How can a small protein grip a surface where greasy side chains lie interspersed with charged ones? It must shield the former from water without leaving the latter, or any backbone polar group, short of partners. That is the problem posed by this site, formed largely of strands and loops, on the NADH-FMN oxidoreductase RutF, a flavin reductase of the DIM6/NTAB family from Burkholderiales.

Target sequence: MSDRITKPTFDERTFRDVVGTFATGVTVVTTCDAMGAKHGLTANSFSSVSLDPPLILWCQATASKSYAAFRENSRFAINILAHDQMWMSRHFAKPSDDKFRDIDYALGSGGAPLLRGTAASLECVKVAEYPCGDHVVHIGRVTQALRSGRASLAFCAGHYLSVPSCHGDLPARDTDNTLPASLIPVTAA

Starting minibinder, 65 residues: SGKLRLVMPPAEFRELLERAMASVRAQLAALPPGDEAGRAKAESQLATLRMLMEANEEVEEEERS

The predicted pose of the binder on its target:
Amino acid sequence: MSDRITKPTFDERTFRDVVGTFATGVTVVTTCDAMGAKHGLTANSFSSVSLDPPLILWCQATASKSYAAFRENSRFAINILAHDQMWMSRHFAKPSDDKFRDIDYALGSGGAPLLRGTAASLECVKVAEYPCGDHVVHIGRVTQALRSGRASLAFCAGHYLSVPSCHGDLPARDTDNTLPASLIPVTAA
Amino acid sequence: SGKLRLVMPPAEFRELLERAMASVRAQLAALPPGDEAGRAKAESQLATLRMLMEANEEVEEEERS
């Protein structure tokens, strides 16, 4: 039997539901356009690609209203939301004429907005784009990375989750040889 | 798949990808045998980097024609 691409046995809703069981952090990705307007959108498709060189990716729907801005400006920031920032996630997920009107931010060294109160931020320069179906994969090199120490906002199965303070002993840092090496401790300073 | 769009020369992107792949391969080789989650993550990163390298090779071939 030849190996052929056949129609999948699942529909788009099933695919989204299955993929959604993979818990992620939540980001707001930000940039400026050539006219100086600020753009931002909520994304959970962020991933690290390499530590050296420091590479990341994130995926954006090509139907997104901010796609042109992210395409024309190579400078962007990944704003990793803190546990109490579900409101910011919802705010940047909605269409708006000016998402930044009542938002507290500073401009990073590359000009991208850095949102206040986040768990972490990455300032990036885009190195490539790769169109993939109905999305584009943005690949960026990280030029600045900051961590606040605040707990992250998580998203799983269509629900926001906070990472509360532990009610018991915290797990050992990922220097314990009984823990997977792929886990990165979030409590180190 | 689509066409890779670069904001740097493809030779420069090739060097960046080669460094990244070497780094991930070193991480993979250093993992203990029982760390299946770490192995899966490193293998996924390598698969992504390999896909980008192949896409970059297409750009390099087009520039030579």

Every structure and binding effect described here is a computational prediction, not a measurement. Each trial makes replacements in the template, the best binder so far. The first template is the starting design, which has no reliably predicted position on the target.

Problem 1. Rate Leu16Phe, in the binder's first helix, as a modification to binding. The leucine's contacts are unknown.

Solution. Harmful, the prediction says. The variant cannot be placed reliably either, so no contact explains the loss, and Leu16 stays.

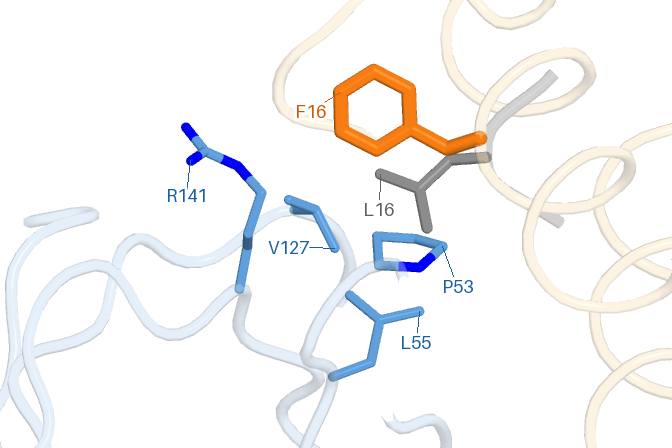
Leu16Phe, with the old side chain in gray, the new in orange, and target Pro53, Leu55, Val127 and Arg141 in blue. Only one of the repeated predictions is pictured each time, with dashes for its possible hydrogen bonds; the text follows the consensus of the predictions, so the two can differ.

Problem 2. Met51, in the binder's second helix, has no assignable partner. What consequence does Met51Phe have for binding?

Solution. Essentially none is predicted. The binder's position remains uncertain with the aromatic ring, and the methionine is retained.

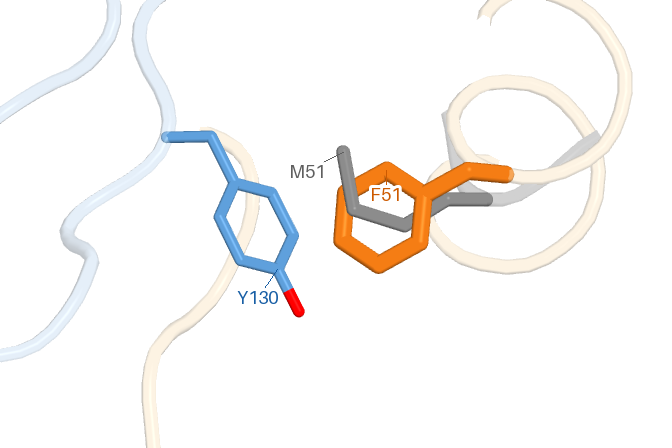
Met51Phe beside target Tyr130.

Problem 3. What's the likely effect of Gly2Asp, in the binder's N-terminal loop, where contacts are likewise undefined?

Solution. Likely no real change in predicted binding. The added carboxylate does not settle the binder on the target and is not kept.

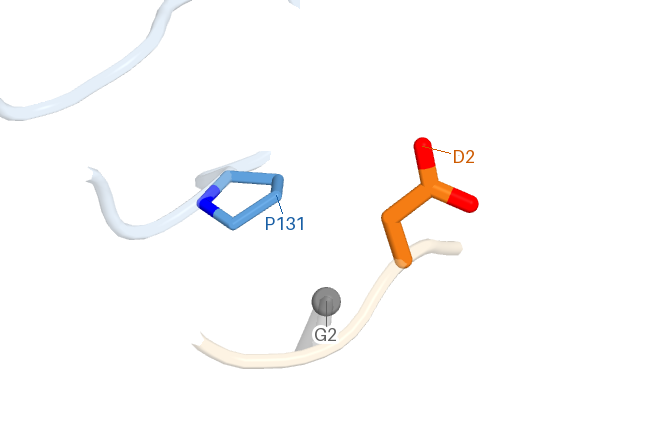
Gly2Asp beside target Pro131.

Problem 4. Val7Asp alters the same loop and Thr48Ile the second helix; neither old residue has known contacts. Is this variant predicted to bind less well than the template?

Solution. No; better binding is predicted, and the variant becomes the template. The binder now has a credible position. Its Asp7 lies against target Lys126 and Val127, forming a backbone-to-backbone hydrogen bond with the valine, while its Ile48 rests on target Leu57. Strand pairing and a more hydrophobic helix face may both help, but their shares cannot be separated.

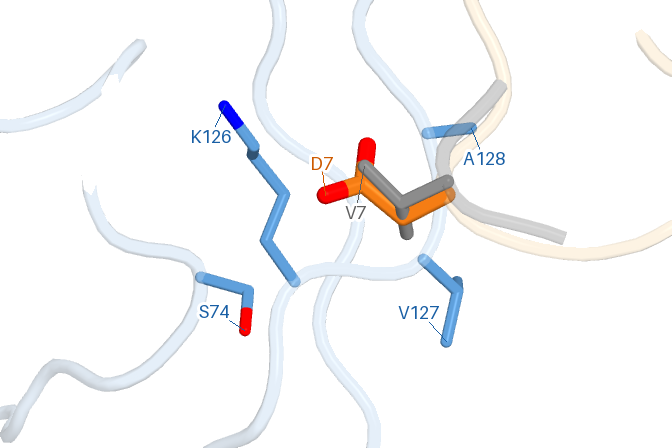
Val7Asp with target Ser74, Lys126, Val127 and Ala128.

Problem 5. Binder Pro10, in the first helix, and Glu36, in the second, make no lasting contact with the target. Rate Pro10Ser with Glu36Gly.

Solution. Beneficial, by prediction, and both are carried forward. Neither new residue engages the target, but binder Leu16 gains contact with target Leu55 as binder Arg19 leaves target Pro53. The benefit seems indirect, perhaps a shift in how the helices sit.

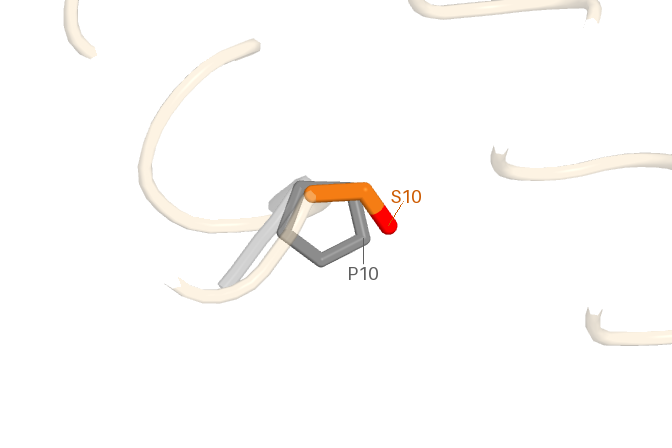
Pro10Ser, with no target residue near enough to draw.

Problem 6. Binder Asp7 meets target Lys126 and Val127, and Ala20, in the binder's first helix, sits on target Pro53. What consequence does Asp7Trp with Ala20Leu have?

Solution. Predicted binding becomes much weaker, and the binder loses its defined position. Leucine may crowd the proline, or tryptophan may be too bulky beside the strand. Both replacements are discarded.

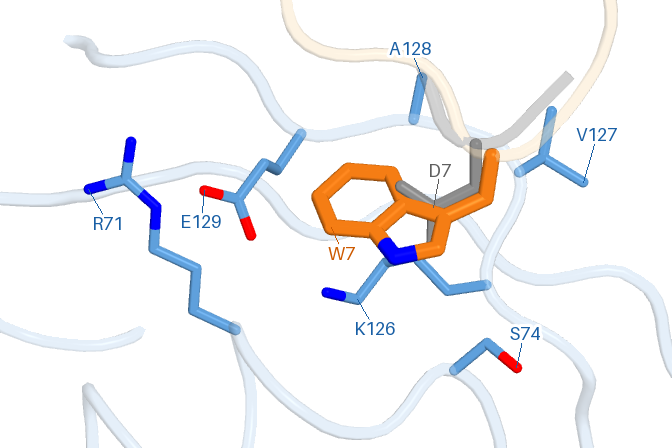
Asp7Trp with target Arg71, Ser74 and Lys126 through Glu129.

Problem 7. Binder Gly2 grazes target Pro131, and Val24, in the binder's first helix, just reaches target Val49. What's the likely effect of Gly2Pro with Val24Lys?

Solution. A large gain in predicted binding, and both join the template. Binder Pro2 has no persistent partner, and Lys24 only brushes target Val49, Ser50 and Leu51, so contacts hardly explain the gain. Proline might stiffen the loop, and lysine might suit the negative charge of target Asp52.

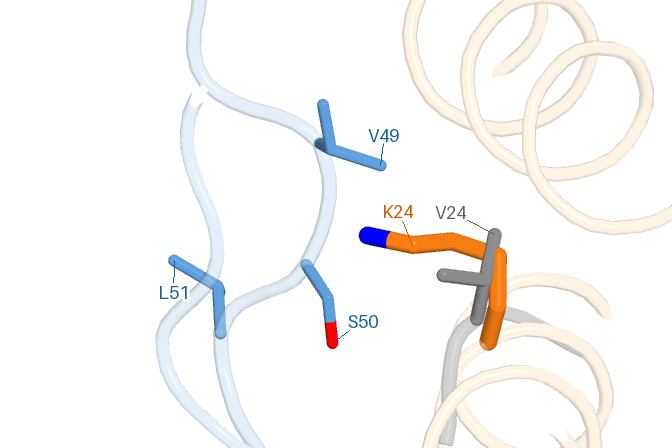
Val24Lys with target Val49, Ser50 and Leu51.

Problem 8. Binder Ala20 touches target Pro53, and Leu52, in the binder's second helix, leans on target Ile139. Is weaker binding predicted for Ala20Arg with Leu52Phe?

Solution. Yes, far weaker binding is predicted, and the template stands. No dependable complex emerges. Both replacements add bulk at existing contacts, so either could push the surfaces apart.

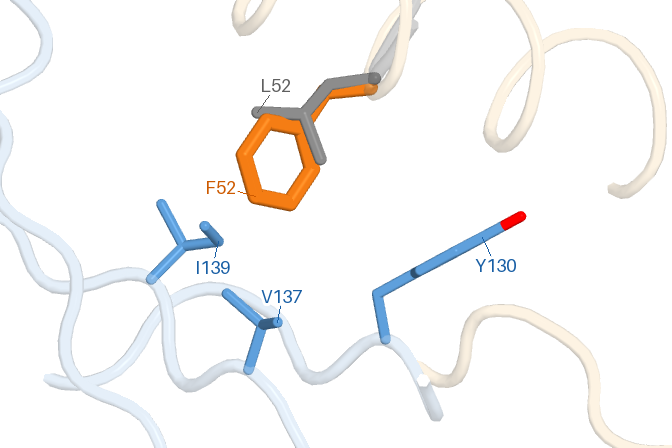
Leu52Phe, overlaid on the template's pose, with target Tyr130, Val137 and Ile139.

Problem 9. Rate Arg50Gln, at a position in the binder's second helix with no consistent target contact.

Solution. Neutral, as computed. Glutamine finds no partner either, suggesting that this charge matters little to the interface. The template keeps its arginine.

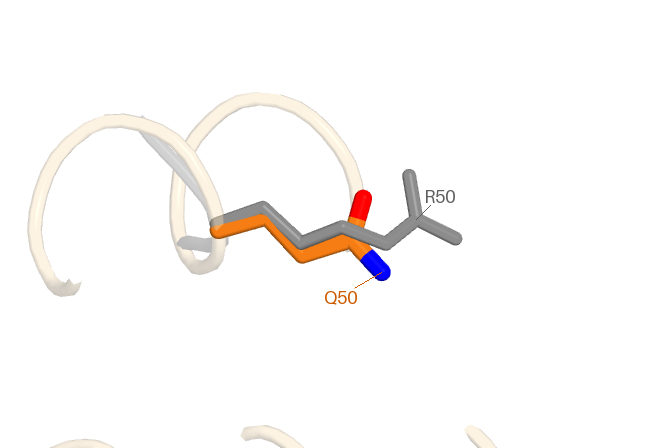
Arg50Gln, with the old binder overlaid on the new pose and no target residue close enough to show.

Problem 10. Binder Ala20 rests on target Pro53, and Leu49, in the binder's second helix, on target Val49. What consequence does Ala20Trp with Leu49Val have?

Solution. Binding is predicted to become much weaker, and neither is kept. The binder can no longer be placed with confidence. Tryptophan may overfill a space suited to a methyl group, or the shorter valine may fail to reach its partner.

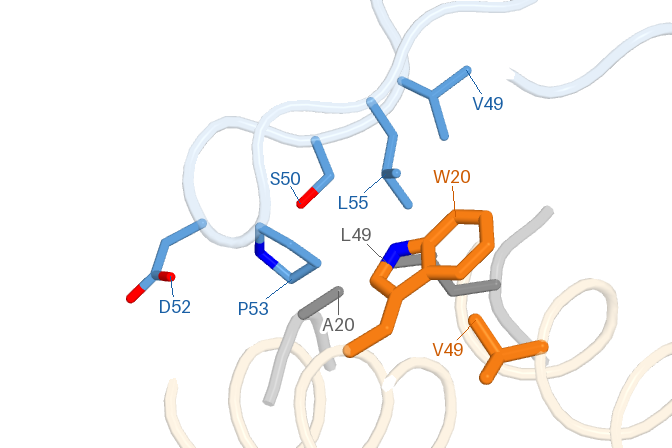
Ala20Trp and Leu49Val with target Val49, Ser50, Asp52, Pro53 and Leu55.

Problem 11. Lys3, in the binder's loop, lies along target Tyr130 and Pro131; Phe13, in its first helix, covers target Val127 and Ala128. What's the likely effect of Lys3Leu with Phe13Ile?

Solution. A large loss in predicted binding, so the pair is dropped. The new contacts cannot be assigned. Branched side chains may lack the lysine's reach or the ring's broad face, though neither replacement can be blamed individually.

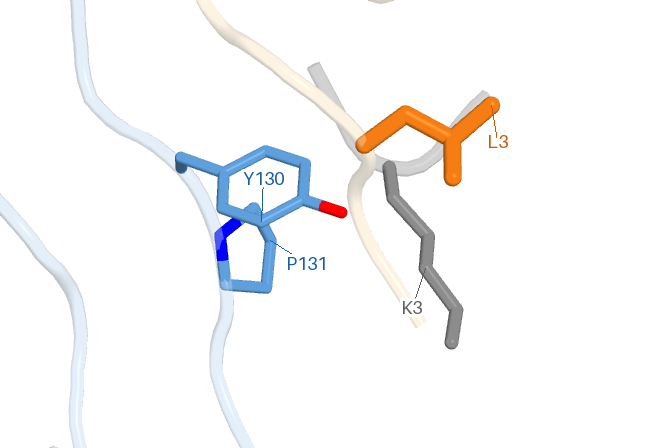
Lys3Leu with target Tyr130 and Pro131.

Problem 12. Binder Met51 now nestles against target Tyr130. Is the Met51Asp variant expected to bind less well than the template?

Solution. Yes, much weaker binding is expected, and methionine stays. Aspartate holds no stable contact, and binder Lys3 also loses target Pro131. Since phenylalanine is neutral here, albeit in the starting design, the tyrosine probably favors a sizeable nonpolar neighbor over a short, strongly hydrated one.

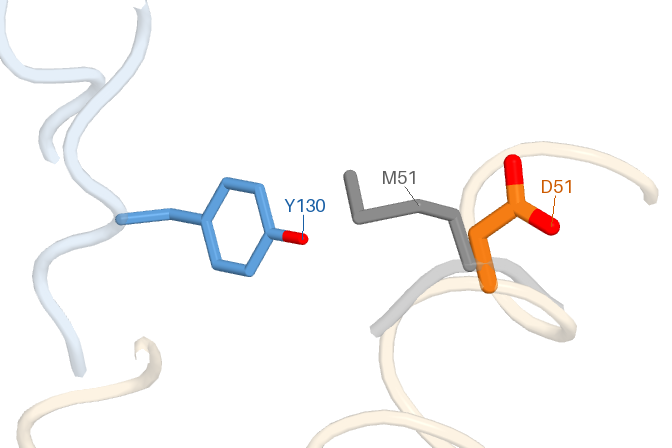
Met51Asp beside target Tyr130.

Problem 13. Binder Asp7 touches target Lys126 and pairs its backbone with that of Val127. Rate Asp7Tyr.

Solution. Beneficial in the model, and it enters the template. Tyr7 keeps the backbone pairing and spreads over target Arg71 and Lys126 through Glu129, hydrogen bonding to Lys126, Glu129 and the Arg71 backbone. This plausibly outweighs a lost salt bridge between binder Arg5 and target Glu129. The earlier tryptophan variant may have suffered from its larger ring, its lack of a hydroxyl, or the accompanying Ala20Leu.

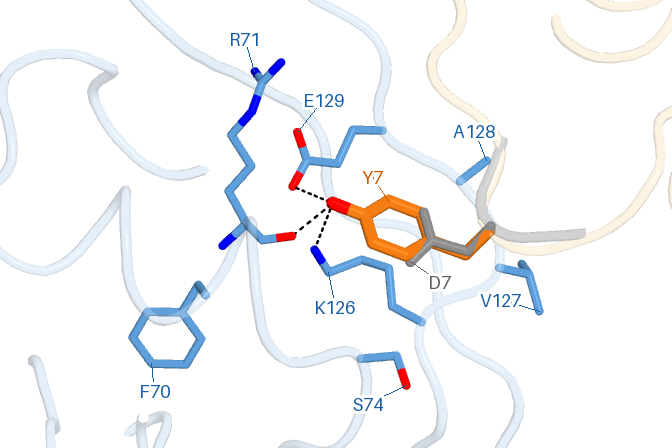
Asp7Tyr with target Phe70, Arg71, Ser74 and Lys126 through Glu129.

Problem 14. Met8, in the binder's loop, contacts target Val127, and binder Leu49 contacts target Val49. What consequence does Met8Phe with Leu49Lys have?

Solution. Computed binding becomes far weaker, leaving the template unchanged. No trustworthy arrangement remains. Burying a charge against valine would be costly, and a rigid ring may not fit where flexible methionine does.

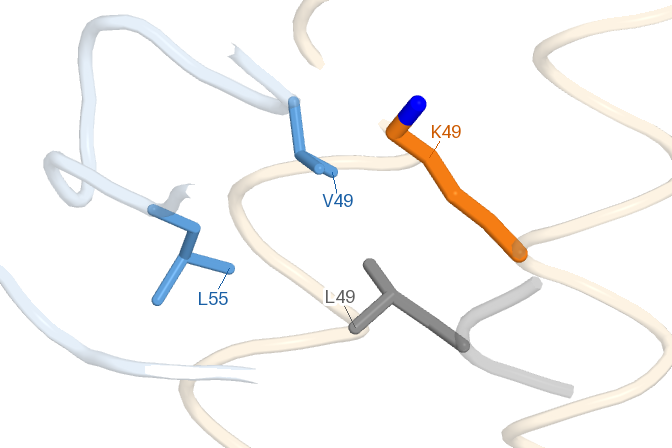
Leu49Lys with target Val49 and Leu55.

Problem 15. Leu6, in the binder's loop, skims target Val127 and Ala128, while binder Leu49 still meets target Val49. What's the likely effect of Leu6Phe with Leu49Phe?

Solution. A large loss is predicted, and both leucines remain. The variant has no settled position. As both replacements are hydrophobic, size or shape at one or both sites is the likelier cause.

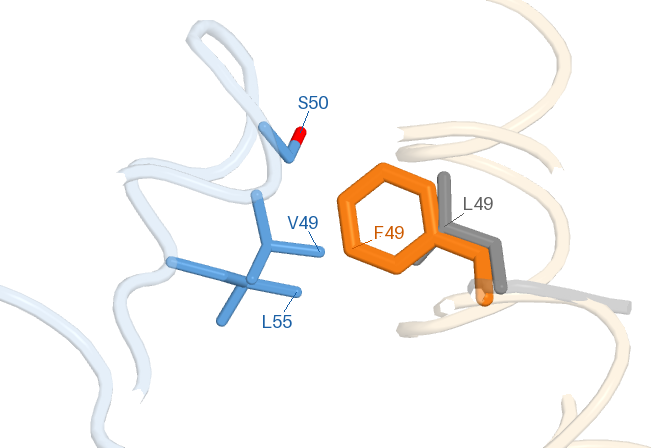
Leu49Phe, overlaid on the template's pose, with target Val49, Ser50 and Leu55.

Problem 16. Binder Lys24 lightly touches target Val49 and Ser50. Would the Lys24Glu variant be expected to bind less well than the template?

Solution. Yes, weaker binding is predicted, so lysine is kept. Glutamate brushes the same target residues plus Leu51. With contacts so similar, charge is a plausible cause, perhaps through repulsion from target Asp52.

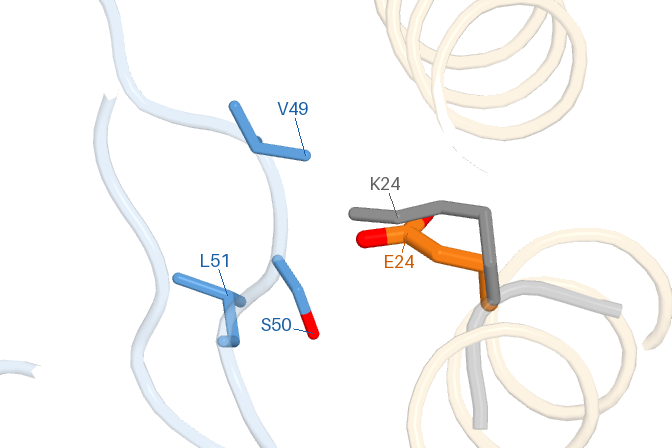
Lys24Glu with target Val49, Ser50 and Leu51.

The best design overall comes from trial 13 and is predicted to bind far better than the start, with a confidently modelled interface. Its net replacements are Gly2Pro, Val7Tyr, Pro10Ser, Val24Lys, Glu36Gly and Thr48Ile.

Final sequence: SPKLRLYMPSAEFRELLERAMASKRAQLAALPPGDGAGRAKAESQLAILRMLMEANEEVEEEERS

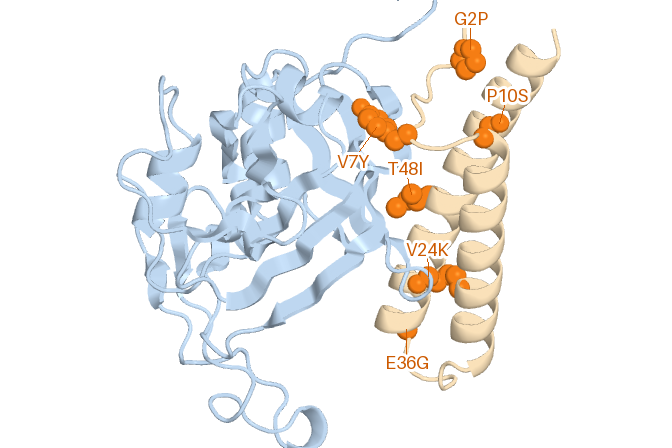
The final complex, with the target pale blue, the binder pale orange, and side chains that differ from the start as orange spheres.

The predictions favor a binder whose loop pairs with the target's strand, joining the backbones of binder Arg5 and Tyr7 to target Glu129 and Val127. Tyrosine suits position 7, offering both a broad ring and hydrogen bonds. Around it they favor fitted nonpolar contacts: binder Met8, Phe13 and Leu16 on target Val127, and binder Ile48, Leu49, Met51 and Leu52 on target Leu57, Val49, Tyr130 and Ile139, respectively. Polar links complete the interface, with binder Arg19 and Ser23 engaging target Asp52, and binder Gln45 bonding to target Ser48.

In the binder, the predictions disfavor aspartate at 51, glutamate in place of lysine at 24 and, in the starting design at least, phenylalanine at 16. They also point toward keeping a small alanine at 20 and leucine at 49: every variant altering either fares far worse, although each carries a second replacement that may share the blame.